# Mutations in a minibinder against a PemK/MazF family toxin

The target was a type II toxin-antitoxin system PemK/MazF family toxin from Alphaproteobacteria.

Target sequence: MTPTAGNKPIPQDGDVVWVDFDPVKGKEQAGPRPAVILSTAPMHEASRMAIICPVTSNLNPWPAKVFLPEGFSVKGAILVDQVRSVDRTMRGFRFIARIPDEILAEARFKLAALIGIDLFAIARGAGQN

Starting binder sequence: MEKTEEEKREEAAKKGAKIYWRLRREGKSGSYSSLSPSELSDVLAYIYISVRNPSFYFYYLKQ

A model of the two together, with the target as the first chain:
């Protein structure tokens, strides 16, 4: 038996999943939204929460978008300014693909910048004098 | 009179914008592994300012 809840693998950071939100009141239609997982498997093993960013098919330029590579199985861009914490009991966490490590790193860098973490200032201050 | 750290970052960001949009046009968004450390620093400066100031982002999109 795998260490996952039932037979499903534990979500990993960098996974693109369909997040299966309940349809409007009737639950008769699931409208999955692609999302990239930023939180790590140890968090998912210890908590019902996951930190995710949705993927949009809208490719109009916006600074908080991280565009997925050409040829990737999911088309679109990661919306970093729409990061959210969701309850892992949300249905429809269905694995689609895993983004390249470089794309995950850019998403994390943009998130840090959005919330005011200035890694350059820390590094440059330590190196001056 | 020496430039402030903010002025230095803005100068780096202007250089970084050219690299950032070139990679986007080539379909290589996020492919930073081929950049020199100086080029990467310039791109990251552009990204940092842009996510905090969309006007800066769009100004260099038009260049």
């Amino acid at each position: 038996m795998t260490p996952t809840a039932g037979n499903k693998p534990i979500p990993q950071d960098g996974d693109v999943v369909w997040v299966d939100f309940d349809p409007v009141k009737g639950k008769e239609q699931a409208g999955p939204r692609p999302a990239v997982i930023l939180s790590t498997a140890p968090m998912h093993e210890a908590s019902r929460m996951a930190i995710i960013c949705p993927v949009t098919s809208n490719l109009n330029p916006w600074p908080a978008k991280v565009f997925l590579p050409e040829g990737f199985s999911v088309k679109g861009a990661i919306l970093v300014d729409q990061v959210r914490s969701v309850d892992r009991t949300m249905r429809g966490f269905r694995f689609i693909a895993r983004i390249p490590d470089e794309i995950l790193a850019e998403a994390r860098f943009k998130l840090a910048a959005l919330i005011g973490i200035d890694l350059f200032a820390i590094a440059r201050g330590a190196g001056q004098n | 009179m020496e430039k402030t750290e903010e002025e230095k970052r803005e100068e780096a960001a202007k250089k970084g914008a050219k690299i950032y949009w070139r990679l986007r046009r080539e379909g290589k968004s996020g492919s930073y592994s081929s950049l020199s450390p100086s080029e990467l620093s310039d791109v990251l400066a552009y990204i940092y300012i842009s996510v905090r100031n969309p006007s800066f982002y769009f100004y260099y999109l038009k260049q």

All structures and effects on binding were computed rather than measured, and may be mistaken.

## K to L at position 8

Changing K to L at position 8, in the binder's first helix, was predicted to be harmless. Neither side chain made steady contact with the target, and the starting design remained the parent.

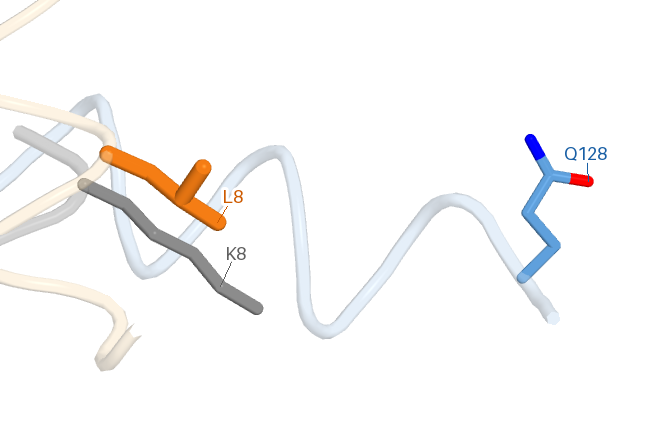
K to L at position 8 near target Q128, with the old side chain gray, the new one orange and the target blue. Dashes in these pictures mark polar contacts in a single prediction; only those that persist from model to model count as bonds in the text.

## Y to D at position 20

Predicted affinity decreased with Y to D at position 20, in the first helix. Tyrosine had grazed target K65, E106 and K110, whereas the short aspartate reached nothing steadily. Binder F58 also lost its packing against target P61 and P63.

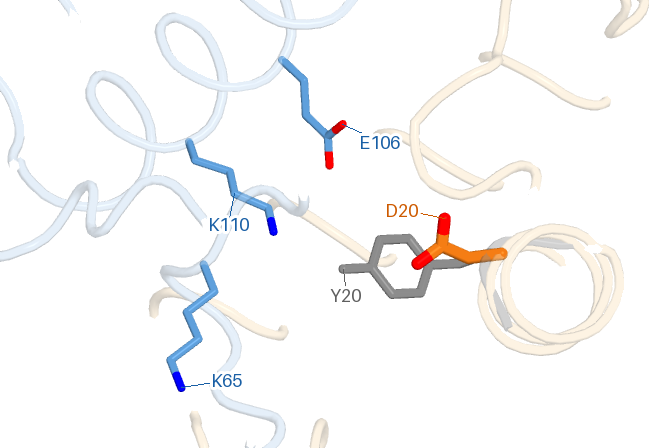
Y to D at position 20, with target K65, E106 and K110.

## E to Q at position 5

E to Q at position 5 left predicted affinity about the same. This first-helix glutamate had only brushed target R124, and glutamine found no steady partner, so the charge apparently mattered little. The parent was kept.

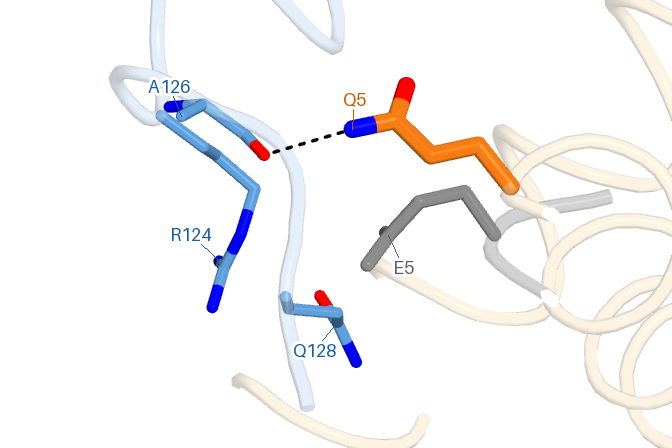
E to Q at position 5, with target R124, A126 and Q128.

## S to M at position 33, Y to F at 48 and Y to V at 57

Together, S to M at position 33, Y to F at 48 and Y to V at 57 were expected to reduce affinity sharply. The mutant could not be placed reliably on the target. In the parent, loop residue S33 had skimmed target E102, second-helix Y48 had packed against A113 and D118, and third-helix Y57 had covered P61, W62 and P63. Valine plausibly covered less, but no mutation could be blamed individually.

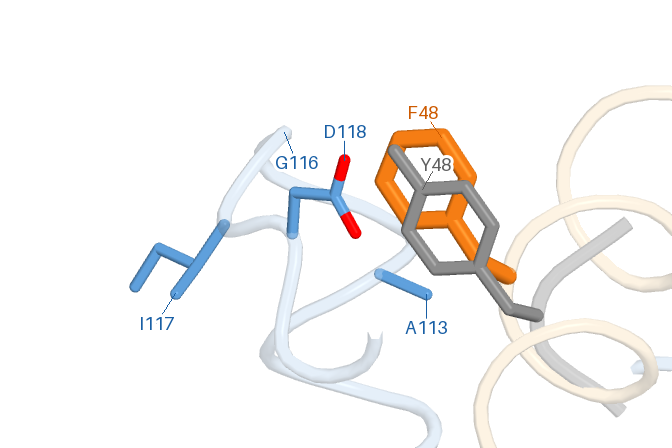
Y to F at position 48, with target A113, G116, I117 and D118.

## I to M at position 47

I to M at position 47, in the second helix, was predicted to be helpful. Methionine kept isoleucine's packing against target F109 and K110 and added E106, perhaps because its longer, flexible chain fitted along that helix. The backbone of binder S33 also gained a hydrogen bond to target E102. This mutant became the parent.

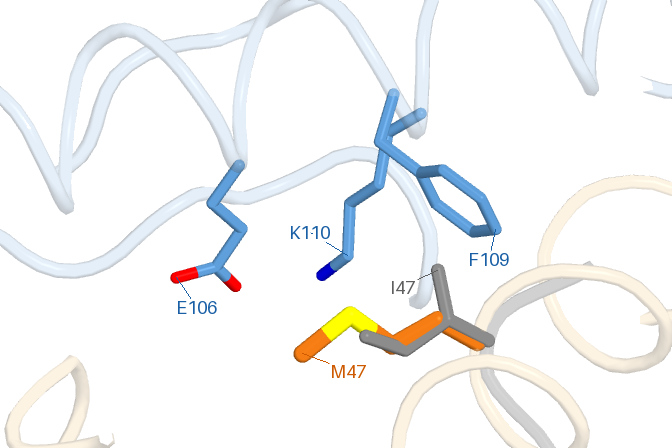
I to M at position 47, with target E106, F109 and K110.

## P to L at position 54

Little change in affinity was predicted for P to L at position 54, in the third helix. Both nonpolar side chains rested on target W62 and P63. Gains elsewhere, including binder A12 against target F120, came with losses such as binder V51 against target K110. The mutation was not retained.

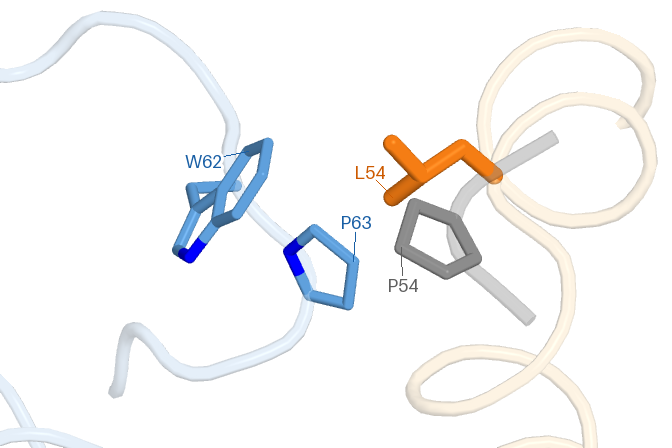
P to L at position 54, with target W62 and P63.

## E to Y at position 5

E to Y at position 5 was expected to enhance affinity. Where glutamate had no steady contact, tyrosine packed against target F120 and A121 and hydrogen-bonded to D118 and the A121 backbone. Since glutamine had made no difference, the benefit probably came from the ring and its hydroxyl rather than the loss of charge. Other contacts shifted both ways, with binder Y20 gaining a hydrogen bond to target E106. The mutant became the parent.

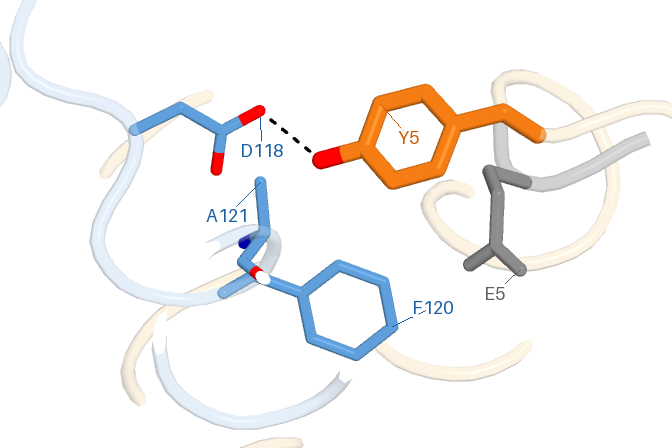
E to Y at position 5, with target D118, F120 and A121.

## Y to R at position 20

Y to R at position 20 was predicted to be harmful. The parent's neutral tyrosine hydrogen-bonded to both target E106 and K110. Arginine formed a salt bridge with E106 but brought positive charge close to K110, which may have outweighed that gain.

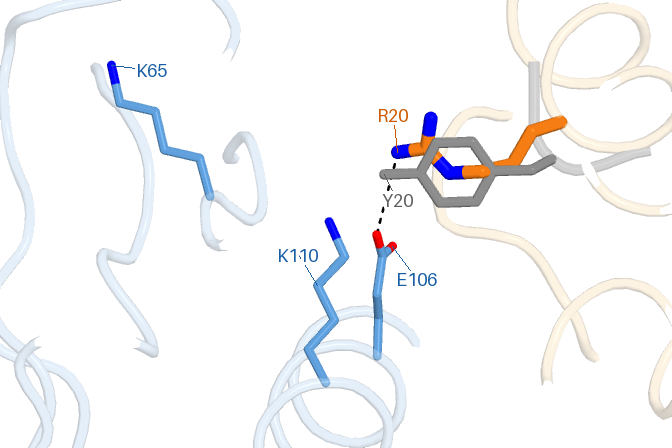
Y to R at position 20, with target K65, E106 and K110.

## F to Y at position 58

With F to Y at position 58, in the third helix, predicted affinity held steady. The ring stayed against target P61 and gained a hydrogen bond to its backbone, but lost W62, apparently an even exchange. The parent kept phenylalanine.

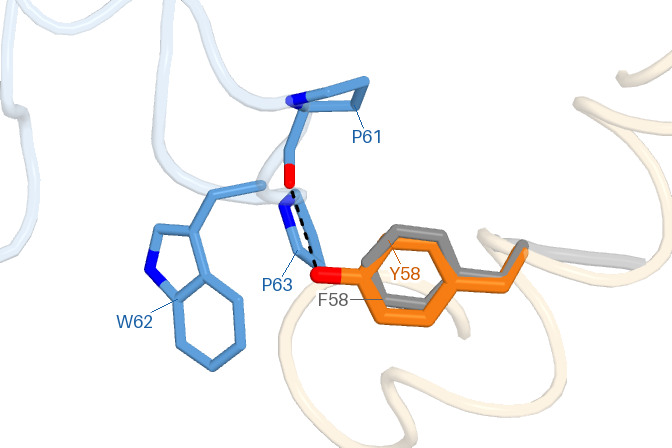
F to Y at position 58, with target P61, W62 and P63.

## Y to R at position 57

Predicted affinity fell steeply with Y to R at position 57. Tyrosine had lain across target P61, W62 and P63, whereas arginine made no lasting contact. Binder F58 and L61 also lost packing on this loop. Proline and tryptophan pair well with aromatic rings, so Y57 probably anchored the third helix.

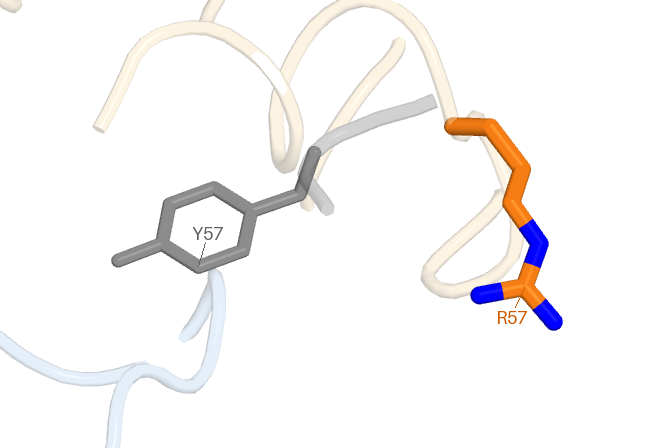
Y to R at position 57, with the old binder laid onto the new pose and no target residue close enough to draw.

## S to N at position 41

S to N at position 41, in the second helix, was expected to hurt binding. Both residues packed against target F120, so the contacts did not explain the decline.

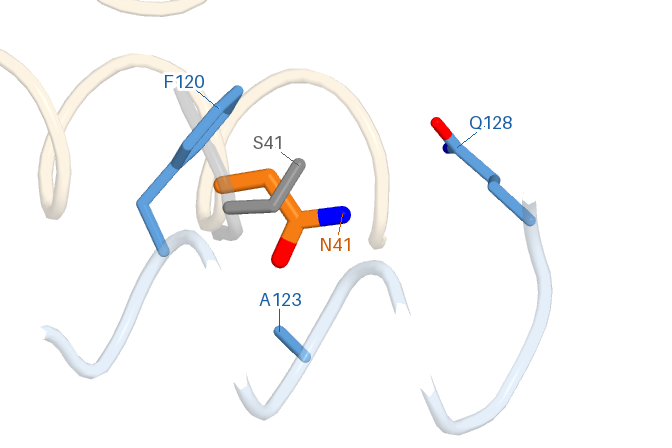
S to N at position 41, with target F120, A123 and Q128.

## S to Q at position 31

S to Q at position 31 was predicted to be harmless. In this binder loop, either side chain made only glancing contact with target E102, and the parent was unchanged.

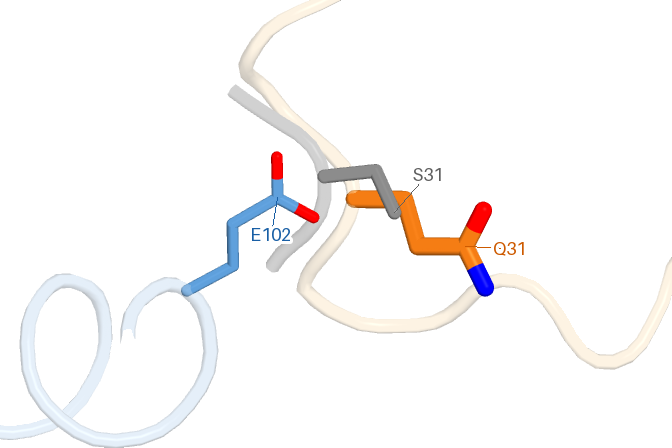
S to Q at position 31, with target E102.

## S to Y at position 41

S to Y at position 41 was expected to reduce affinity. Tyrosine still met target F120, but the surrounding contacts rearranged: binder L44 moved from target L119 to F120, A12 lost F120, and Y20 lost its hydrogen bond to E106, although Y48 and R52 gained contacts. Taken with the asparagine result, this suggested little room for a larger side chain.

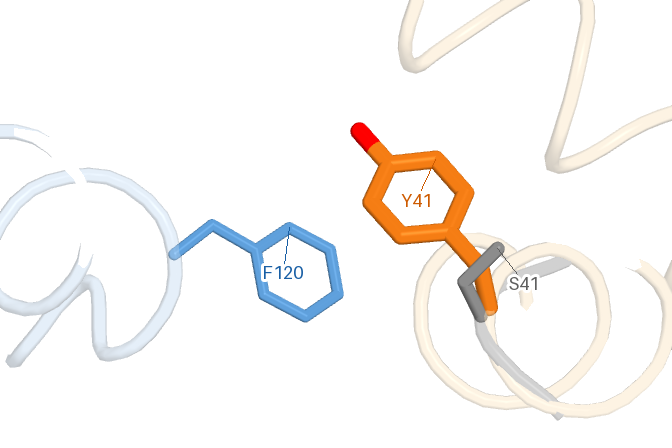
S to Y at position 41 beside target F120, with the old binder laid onto the new pose.

## Y to Q at position 20, Y to L at 32 and Y to N at 48

Combining Y to Q at position 20, Y to L at 32 and Y to N at 48 decreased predicted affinity. Binder Q20 hydrogen-bonded to target E106 but no longer to K110. In the loop, L32 still packed against target E106 and F109, but traded a hydrogen bond to E106 for one from its backbone to E102. N48 only grazed the surface that tyrosine had covered, target A113 and G116 to D118. The separate costs could not be resolved.

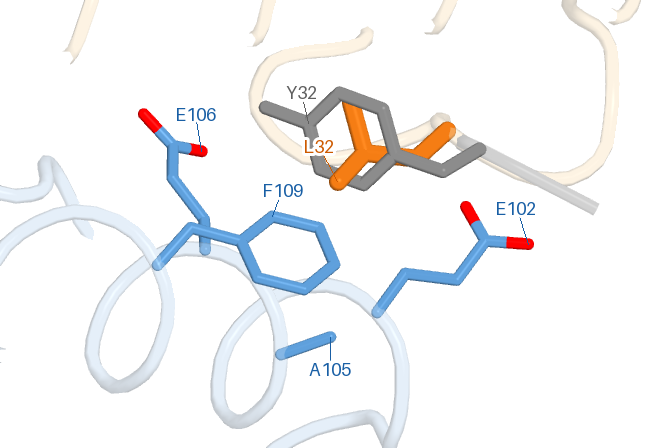
Y to L at position 32, with target E102, A105, E106 and F109.

## R to Y at position 24, Y to R at 48 and S to W at 50

A large loss of affinity was predicted for R to Y at position 24, Y to R at 48 and S to W at 50 together. No dependable complex emerged. In the parent, first-helix R24 had leaned on target F67, Y48 had covered A113 and G116 to D118, and second-helix S50 had brushed P63. Lost ring packing or crowding by tryptophan might have contributed, but neither was isolated.

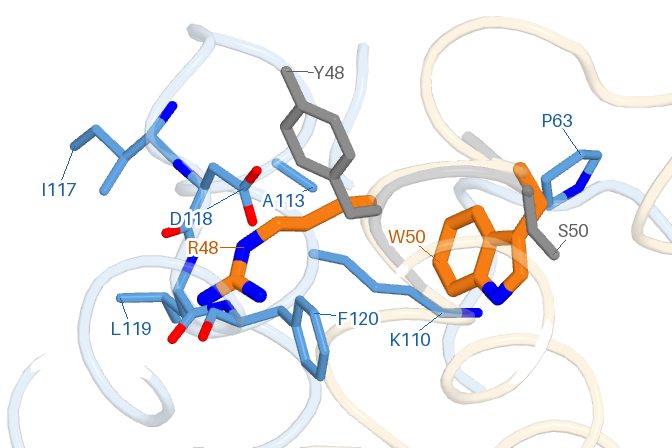
Y to R at position 48 and S to W at 50, laid onto the parent's pose, with target P63, K110, A113 and I117 to F120.

## A to L at position 12, Y to R at 20 and F to G at 58

The mutant carrying A to L at position 12, Y to R at 20 and F to G at 58 was expected to hurt binding severely. Its position on the target was uncertain. R20 had already been unfavorable alone. In addition, leucine enlarged a first-helix residue lying against target F120, and glycine removed the ring that had met target P61 and W62.

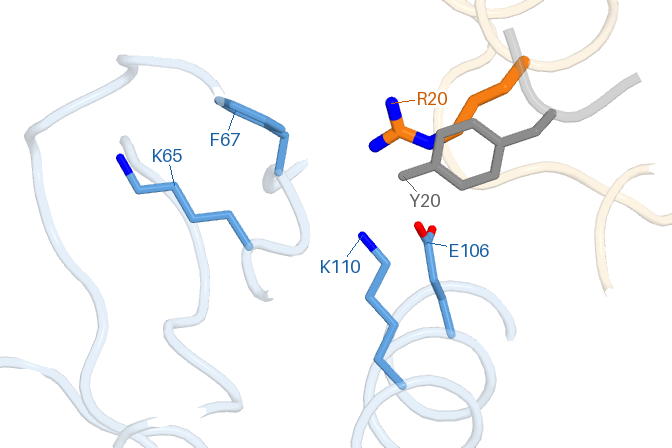
Y to R at position 20, with target K65, F67, E106 and K110.

## R to Q at position 24, K to L at 28 and S to A at 41

Predicted affinity increased with R to Q at position 24, K to L at 28 and S to A at 41. Binder Q24 exchanged arginine's packing against target F67 for a hydrogen bond to E106. In the loop, L28 gave target I103 a hydrophobic partner where lysine had made no steady contact. A41 stayed small and remained against target F120, while binder S31 settled onto target E102. All three mutations were carried forward, though none could be credited alone.

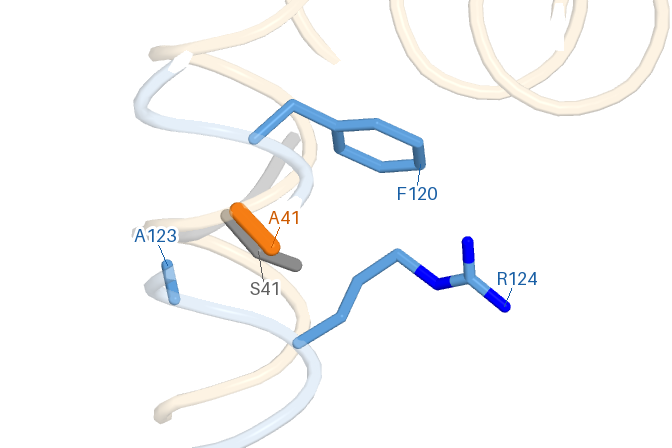
S to A at position 41, with target F120, A123 and R124.

## The final design and the target's preferences

That mutant was the best overall, with a confidently modelled interface and predicted affinity far above that of the starting design. It carried Y5, Q24, L28, A41 and M47.

Final binder sequence: MEKTYEEKREEAAKKGAKIYWRLQREGLSGSYSSLSPSELADVLAYMYISVRNPSFYFYYLKQ

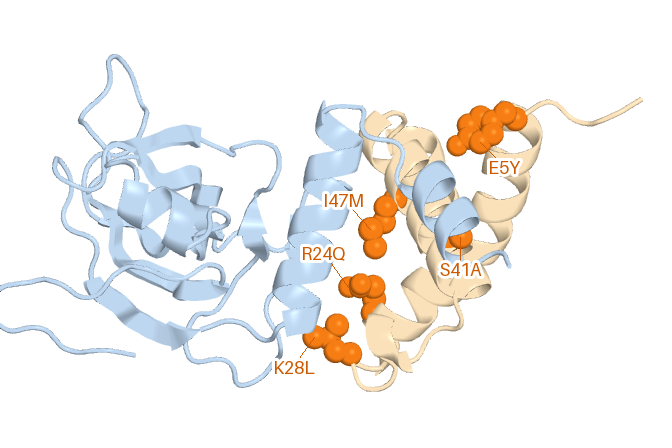
The final complex, with the target pale blue, the binder pale orange and side chains that differ from the start as orange spheres.

The predictions favored aromatic coverage of the target's P61, W62 and P63 loop, above all by binder Y57. Nearby, position 58 accepted F or Y, and position 54 accepted P or L.

Along the target helix from E102 to L114, they favored methionine at binder position 47, amid nonpolar packing by L40, L44 and V51. The neighboring charges of target E106 and K110 were best served by binder Y20, which hydrogen-bonded to both. Binder Y32, Q24 and L28 added contacts here, though none was tested alone.

Around target D118 and F120, the predictions favored tyrosine at binder position 5 and a small residue at 41, alongside the salt bridge from binder R9 to D118. Binder Y48 covered the adjoining surface, and every mutant lacking it fared worse, although each also carried other mutations.

The predictions argued against charge at binder position 20, arginine at 57, and side chains larger than serine at 41.